Tuning a minibinder against SecB

The surface this binder covers is an exposed strand edge, the sheet face beside it and the C-terminal stretch of SecB, a preprotein translocase subunit from Bacteroidales. All structures and outcomes here come from prediction, and none has been measured.

The target sequence, possibly a single domain, is: MKQIPFRIVGLQVESFVLNDNQLREKKAVAVNTSYEFGVNATNHLVMVRIVYKYFQDEAELLQLALVSTFDVKQEDFDEMLIDNKFTLDPFLSQYLSTINVGAARGEIHARCEVAKSKLAEFILPPINLVEALPNPIEIEV

The 68-residue starting binder is: NEEEERLLKETEVAKVNVNYLLERVKGEEGWGGREYIQAKMLSPEAVELSEEEKLELKRIFVKAILSL

Predicted complex (target, then binder):
């Protein structure tokens, strides 16, 4: 298992929306997550943006967009760039995404509690990122 | 500004959608009798982004870089 040196250098809540008035407590809450990856080769940055949307039927109850930014050691960054294609192997994409998810779990819970929302009772569970991100993420540069 | 334009040219992006269903369930055998939140993952899906969608996402990431 190859370990890539990286440092988290940014954690920004891009947006947060809460519409708990439409919450139906006895119904399942659906969650859509989108995993968005960015790379900047000049600064050796890998960025993970995850948008967490909670909804029931057509009612959106909550949305968090969270951007986590990682500085990768130049030598290891350059090894991932081959023939104008940047590749995050599954282990790295899963690991970086796990960091974002953990931060989001805390952020969502805290914001729901401050708002005294019943959505605070919905704790984002552990997410199986091996199943969610099984393939390399390839980005043409 | 020049830095923003340079970062937009230097930043590349990709997207994957993953959907979950979160349900409150009664405790299962072998666990306490408390309700808990269970997640069931639906199939992940790679997303082809249009050029407009890519630019929008690049702007988001460039904004994040500029605020470091």
């Amino acid at each position: 298992m190859k370990q890539i040196p990286f440092r988290i250098v940014g954690l920004q809540v891009e947006s947060f929306v809460l519409n708990d008035n439409q919450l139906r407590e006895k119904k399942a809450v659906a969650v859509n997550t989108s995993y968005e990856f960015g790379v900047n080769a000049t600064n050796h940055l890998v960025m993970v943006r995850i948008v967490y949307k909670y909804f029931q039927d057509e009612a959106e109850l909550l949305q968090l967009a969270l951007v986590s930014t990682f500085d990768v050691k130049q030598e290891d960054f350059d090894e991932m760039l081959i023939d104008n294609k940047f590749t995050l192997d599954p282990f790295l994409s899963q690991y970086l995404s796990t960091i974002n998810v953990g931060a989001a779990r805390g952020e969502i819970h805290a914001r729901c509690e401050v708002a005294k929302s019943k959505l605070a009772e919905f704790i984002l569970p552990p997410i199986n990122l091996v199943e969610a991100l099984p393939n390399p993420i390839e980005i043409e540069v | 500004n020049e830095e923003e334009e340079r970062l937009l040219k230097e930043t590349e992006v990709a997207k994957v959608n993953v959907n979950y269903l979160l349900e409150r369930v009664k405790g299962e055998e072998g666990w306490g009798g408390r309700e808990y939140i269970q997640a069931k993952m639906l199939s992940p899906e790679a997303v082809e982004l249009s050029e407009e969608e890519k630019l929008e996402l690049k702007r988001i990431f460039v904004k994040a870089i500029l605020s470091l």

The binder's first strand pairs with target V29 through V39, backbone to backbone. Its second strand meets the target's C-terminal stretch, and its second helix lies across the sheet around target M47 and R49. Replacements always refer to the binder. Each mutant is built on and compared with the current lead, initially the starting design.

Y20W/I65L/L68R is expected to hurt. Binder W20 keeps its backbone bond to target V31 and reaches further, to T33 and L124. On the helical side, however, L65 gives up target N40 and R68 gives up T69. A charged arginine may be a poor substitute for leucine beside target V9, though the three effects cannot be separated.

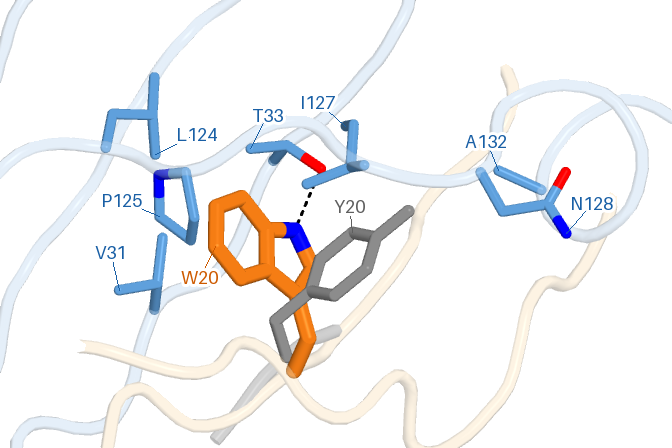
Y20W near target V31, T33, L124 and I127, with the old side chain gray, the new one orange and target residues blue. Only one of the repeated predictions is pictured each time, with dashes for its possible hydrogen bonds; the description keeps to bonds found in a majority of the models.

With A14L/I37M/I60Y, the modelled interaction gets weaker. Binder L14 adds target I137 to its contact with I139, while M37 and Y60 keep their predecessors' partners. Binder K63 gains a salt bridge to target E14, and binder R24 stops resting against target E121. The contacts do not clearly explain the decline.

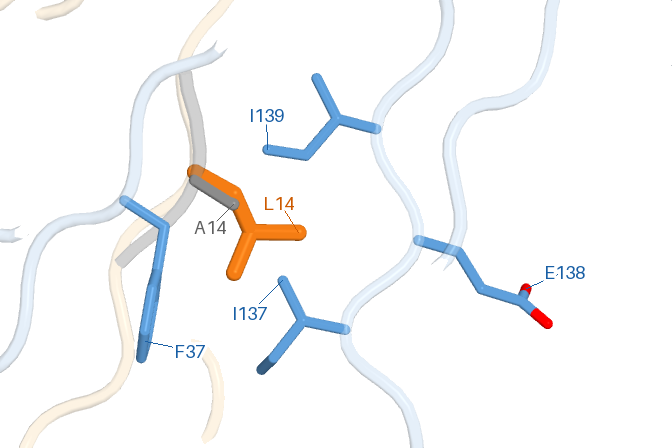
A14L beside target F37, I137 and I139.

E10L/L22V/F61L is predicted to destabilize the complex sharply. Binder F61 spreads its ring across target E36, F37, G38, M47, R49 and V67, and leucine misses the E36 to G38 stretch. Glycine leaves a flat opening that probably suits a ring. Binder L10 also forfeits the hydrogen bond to target T42, whereas V22 retains the old contacts.

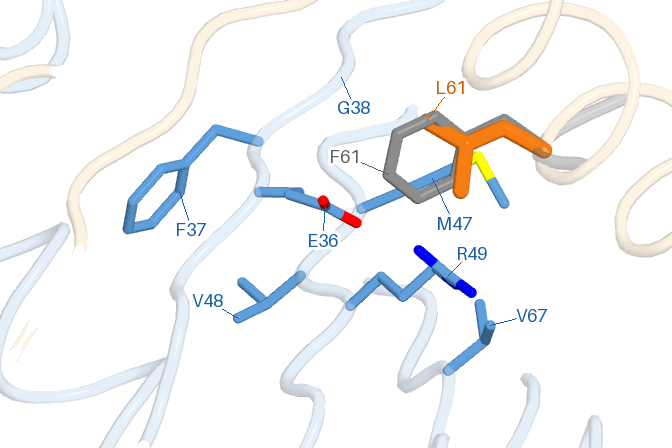
F61L over target F37, G38, M47 and R49.

For L7T/L22R/F61Y, the predicted effect is negative. Binder R22 loses the backbone bond to target V29 and the nonpolar contacts with V31 and P125. The binder shifts, and its V18 unpairs from target T33, suggesting a disturbed strand edge. Binder Y61 hydrogen-bonds to the backbone of target E36 and R49, while position 7 stays marginal.

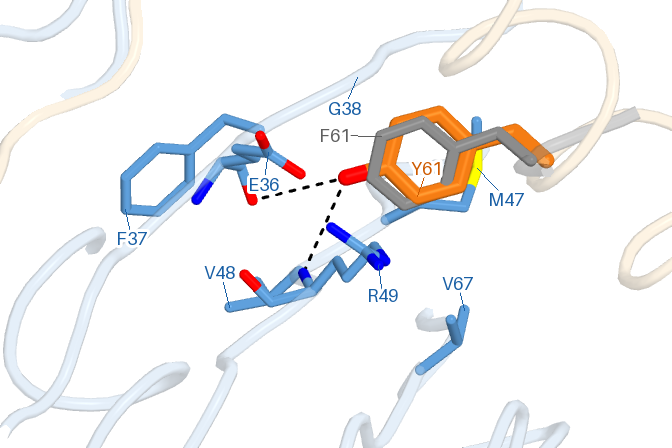
F61Y among target E36, G38, M47 and R49.

E10Q/Y20W/M41Q underperforms in silico. Binder Q10 preserves the bond to target T42, and W20 again widens its contacts, now including target L124 and P125. Binder Q41 leaves methionine's partners, target E131 and A132, for the backbone of N128. Perhaps the larger ring crowds this corner, but the contacts give no firm cause.

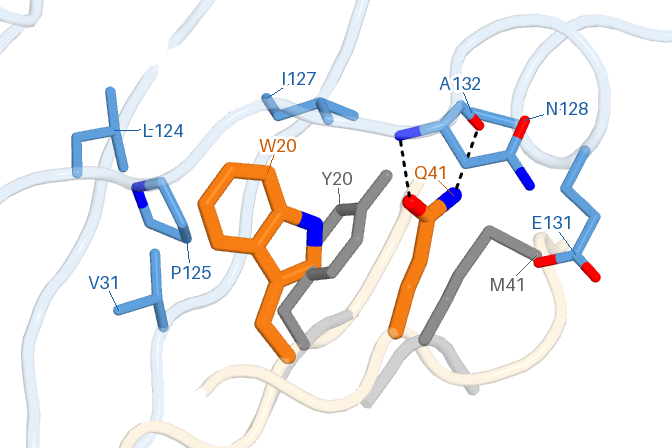
Y20W and M41Q near target I127, N128, E131 and A132.

E10L/A14G/I65F is expected to hurt badly, and the binder cannot be placed reliably. Previously, binder E10 bonded to target T42, A14 touched target I139, and I65 sat against target N40, L45 and M47. Glycine tends to loosen strands and phenylalanine needs more room than isoleucine, so either could contribute.

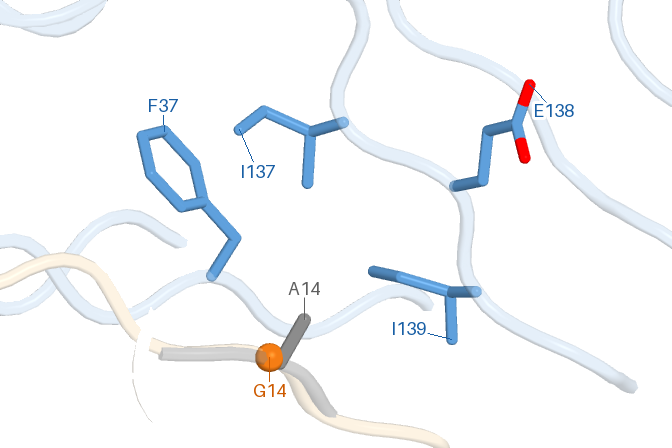
A14G next to target F37 and I139.

The predicted effect of T11A/V18I/I65L is strongly negative, with no trustworthy model of the complex. Alanine lacks the hydroxyl with which binder T11 can bond to target N40. Binder V18 sits against target Y35 and A132, where an extra carbon may not fit. Both explanations are guesses.

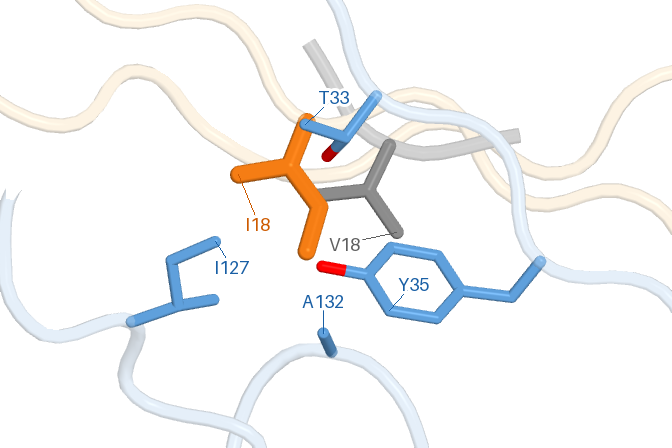
V18I beside target T33, Y35 and A132.

Y20M/F61W/A64L underperforms by a wide margin, leaving the binding geometry unresolved. It removes the binder ring that meets target I127, enlarges the one over target G38, and adds bulk where binder A64 bonds through its backbone to target Q12. Crowding under the helix is plausible but unproven.

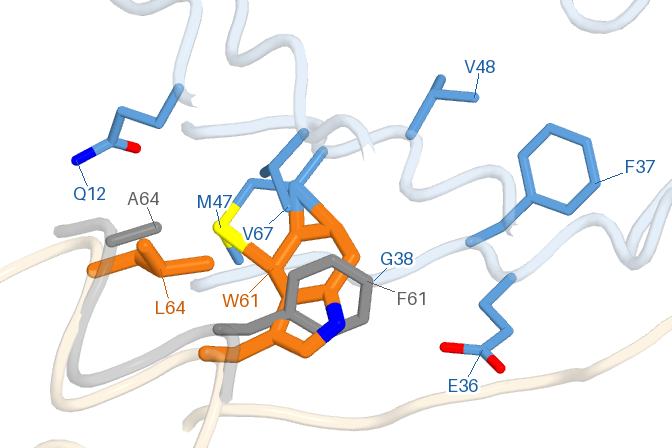
F61W and A64L near target Q12, G38, M47 and V67.

With E12L/E23R/F61H, the modelled interaction gets much weaker, and no dependable arrangement emerges. In the current lead, binder E12 lies along target E140 and V141, and E23 only grazes the target. Histidine puts a smaller, polar ring at binder position 61, which may suit the patch around target M47 poorly.

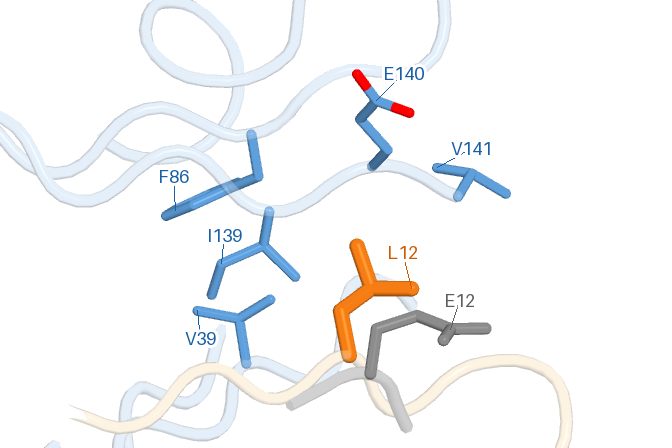
E12L beside target V39, E140 and V141.

E29D/M41Q/P44R is predicted to stabilize the complex, and it becomes the current lead. This time binder Q41 stays with target E131 and A132 and hydrogen-bonds to their backbone. Where proline hardly reached the target, binder R44 bonds to the backbone of target E131 and lies against A132 and P134. Long hydrogen-bond donors appear to suit this loop and helical turn, though the credit is shared. Binder Y20 also gains a bond to target Y35, while D29 has no lasting contact.

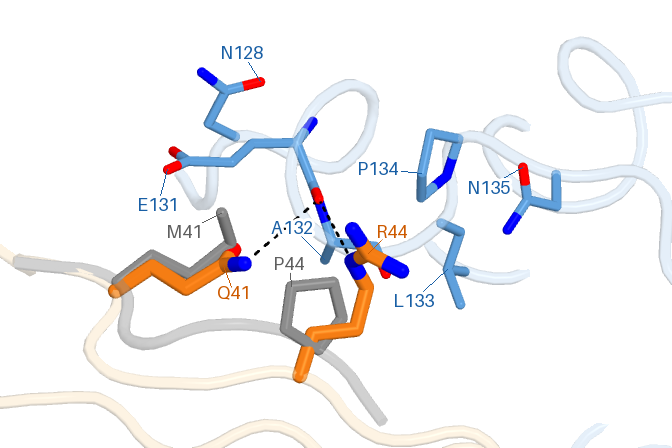
M41Q and P44R along target E131, A132 and P134.

N19F/R44M/F61E is expected to hurt severely, and the binder's position becomes uncertain. The new side chains at 19 and 44 cannot reproduce the hydrogen bonds to target N32 and E131. Glutamate at 61 brings a charge to the site beside target M47 and the acidic E36, which is likely costly.

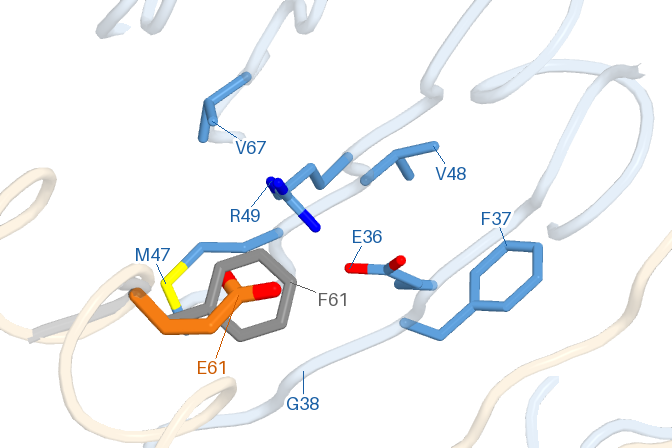
F61E among target E36, G38, M47 and R49.

Y20W/L21V/R44P falls far short of the current lead in silico. Binder P44 cannot donate arginine's bond to target E131, and binder Q41 lets go of that residue too. The shorter V21 loses its hold on target A28 and A30. Binder W20 touches more of the target but trades tyrosine's bond to target Y35 for one to T33.

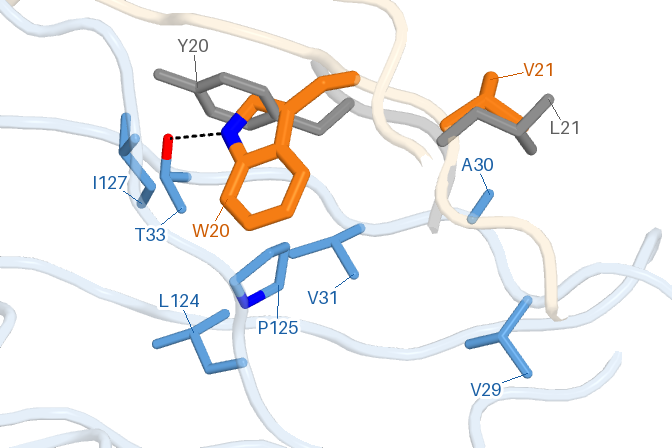
Y20W and L21V near target A30, V31, T33 and I127.

Under E10D/L22F/F61I, the modelled interaction weakens. Binder D10 keeps target T42 and adds a backbone bond to A41, and F22 adds target L124. Binder I61, however, holds only target M47 out of the ring's broad footprint. That loss, along with the bond from binder Y20 to target Y35, probably outweighs the gains.

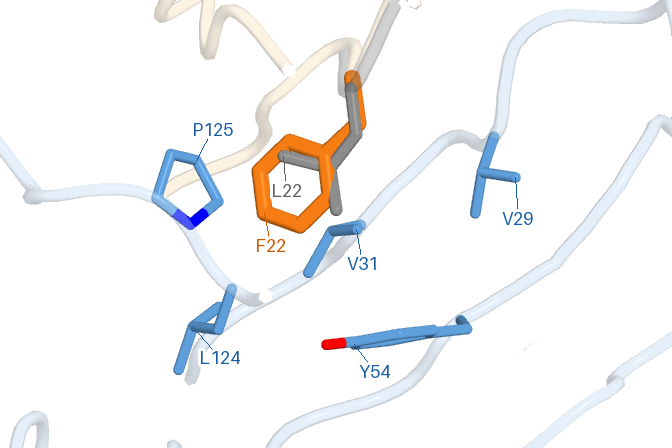
L22F beside target V29, V31, Y54 and L124.

The predicted effect of E12L/F61Y/A64L is negative. Binder L12 stays paired with target V39, and Y61 again bonds to the backbone of target E36 and R49. Binder L64 now rests on target V67 and T69, but binder L68 loses target V9 and T69. The added bulk may be displacing the helix end.

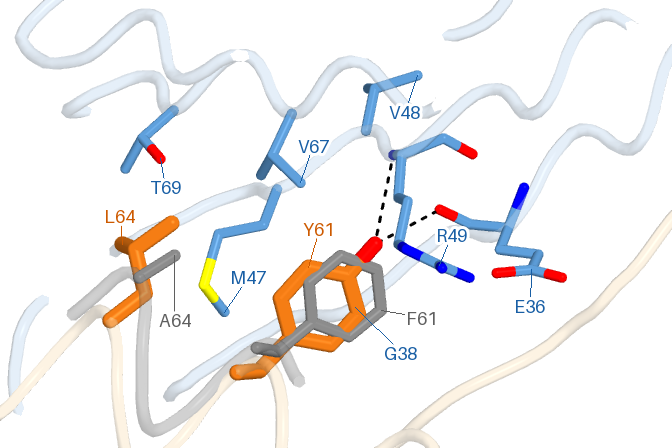
F61Y and A64L near target E36, R49, V67 and T69.

E10K/W31Y/I60Q outperforms the current lead in silico and replaces it. Binder K10 exchanges the hydrogen bond to target T42 for a backbone bond and close contact with A41, seemingly extending the strand pairing. Aspartate made that backbone bond too, so it is not special to lysine. Binder Q60 hydrogen-bonds to target R49, where isoleucine leaned on E14 and R49. Binder Y31 has no persistent contact, and no single replacement can claim the gain.

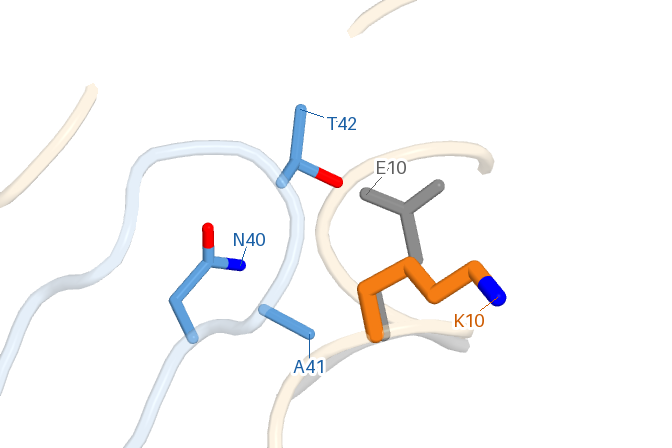
E10K beside target N40, A41 and T42.

E12D/I37L/R44A is predicted to destabilize the complex substantially. Binder A44 retains target A132 but loses P134 and the bond to E131, plausibly the main cost. Binder L37 trades target P125 for I123, and D12 remains paired with target V39. Binder A14 also slips off target I139.

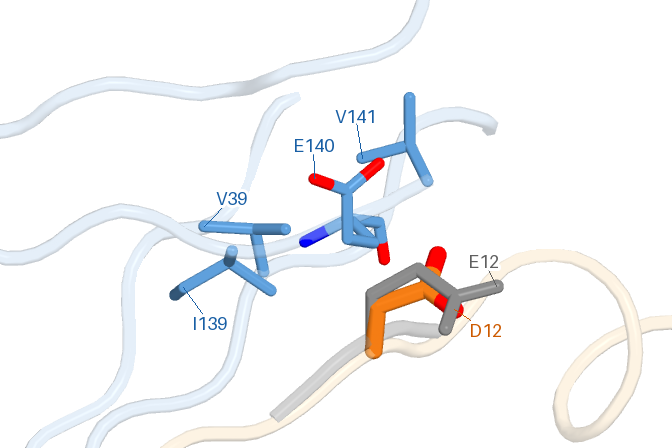
E12D near target V39, E140 and V141.

A46E/Q60I/A64T is expected to help, and it carries forward as the current lead. Binder E46 reaches target N135 with a hydrogen bond unavailable to alanine. Binder T64 exchanges a backbone bond to target Q12 for contact with V67, perhaps filling space without leucine's bulk. Position 60 returns to isoleucine against target R49, so glutamine's bond there looks dispensable. Binder R44 now bonds to the backbone of target A132 instead of E131.

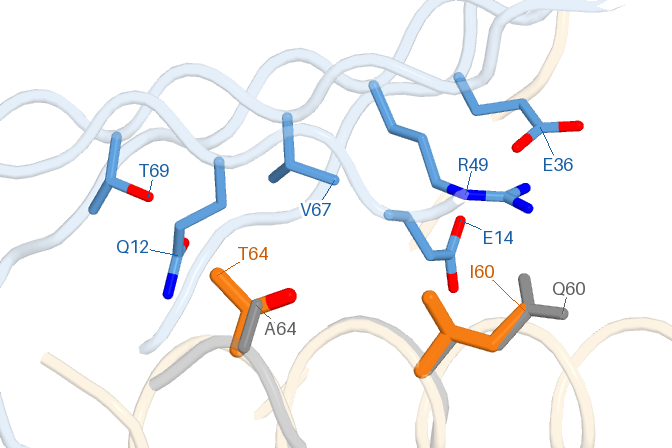
A64T and Q60I near target Q12, R49 and V67.

With K10S/R44M/L57F, the modelled interaction becomes far weaker. Binder S10 keeps the bond to target A41 and adds others to N40 and T42. Binder M44 still touches target P134 but drops the bond to A132, suggesting that arginine's polar tip matters as well as its length. Binder F57 stays on target E36, whose salt bridge with binder K15 disappears.

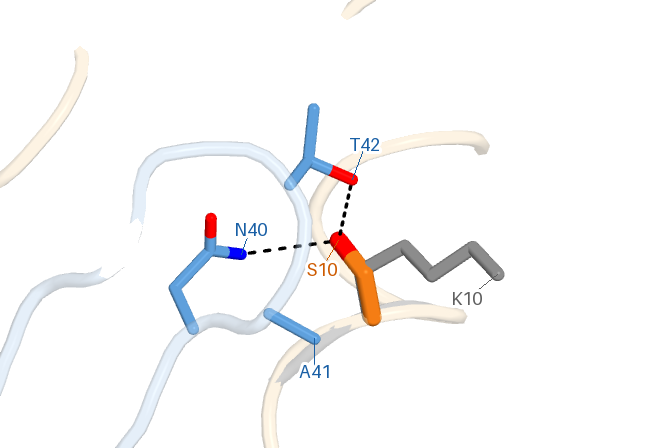
K10S next to target N40, A41 and T42.

K10L/Y20D/L22A has a strongly negative predicted effect. Binder L10 loses the backbone bond to target A41. Binder D20 keeps only its backbone pairing with target V31, abandoning T33, Y35 and I127. Binder A22 unpairs from target V29 and no longer reaches Y54 or P125. The strand seems to need its larger hydrophobic side chains as anchors.

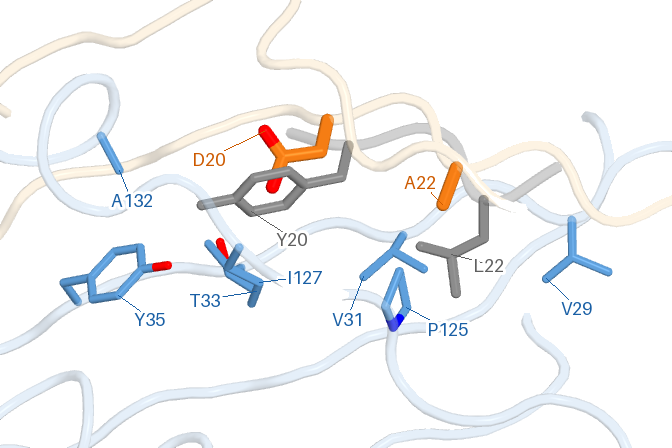
L22A and Y20D near target V29, V31, Y35, P125 and I127.

The best design overall is therefore the lead produced by A46E/Q60I/A64T. Relative to the start it carries E10K/E29D/W31Y/M41Q/P44R/A46E/A64T, with I60 restored. It far outperforms the starting binder in silico, and its interface is modelled with confidence.

The final sequence is: NEEEERLLKKTEVAKVNVNYLLERVKGEDGYGGREYIQAKQLSREEVELSEEEKLELKRIFVKTILSL

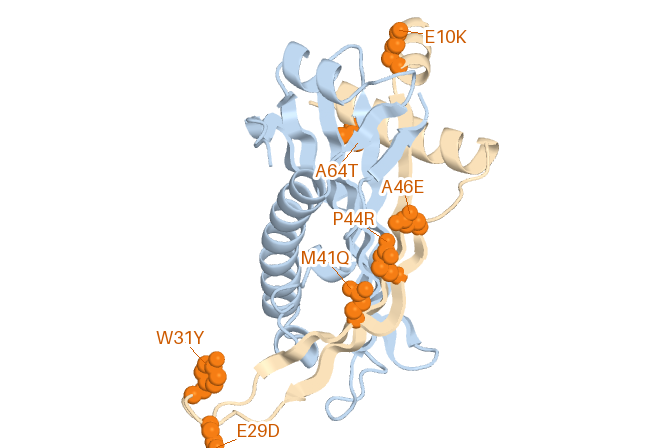
The final complex, with the target pale blue, the binder pale orange and side chains that differ from the start as orange spheres.

So what does this target want? Since every mutant combines replacements, the preferences are inferred from patterns. The predictions favor an unbroken binder strand paired along target V29 to A41, with small to medium side chains at binder A14, V16 and V18. They favor tyrosine at binder 20, near target Y35 and I127, and leucine at 22, near target V31 and P125. Binder T11 and K15 supply polar partners for target N40 and E36, and lysine is the preferred choice at binder 10.

On the helix, the predictions favor phenylalanine at binder 61 over target G38 and M47, as every mutant replacing it loses ground. Around it go a modest threonine at 64 and aliphatic residues at 60, 65 and 68. Along target E131 to N135, they favor long polar side chains such as binder Q41, R44 and E46, and every mutant that removes R44 is predicted to be much weaker.

The predictions argue against leucine at binder 10 or 64, tryptophan at 20, charged or tiny residues at 20 and 22, and smaller or charged residues at 61. Extra contacts from a larger side chain are not enough on their own, especially when backbone pairing or an existing anchor is lost elsewhere.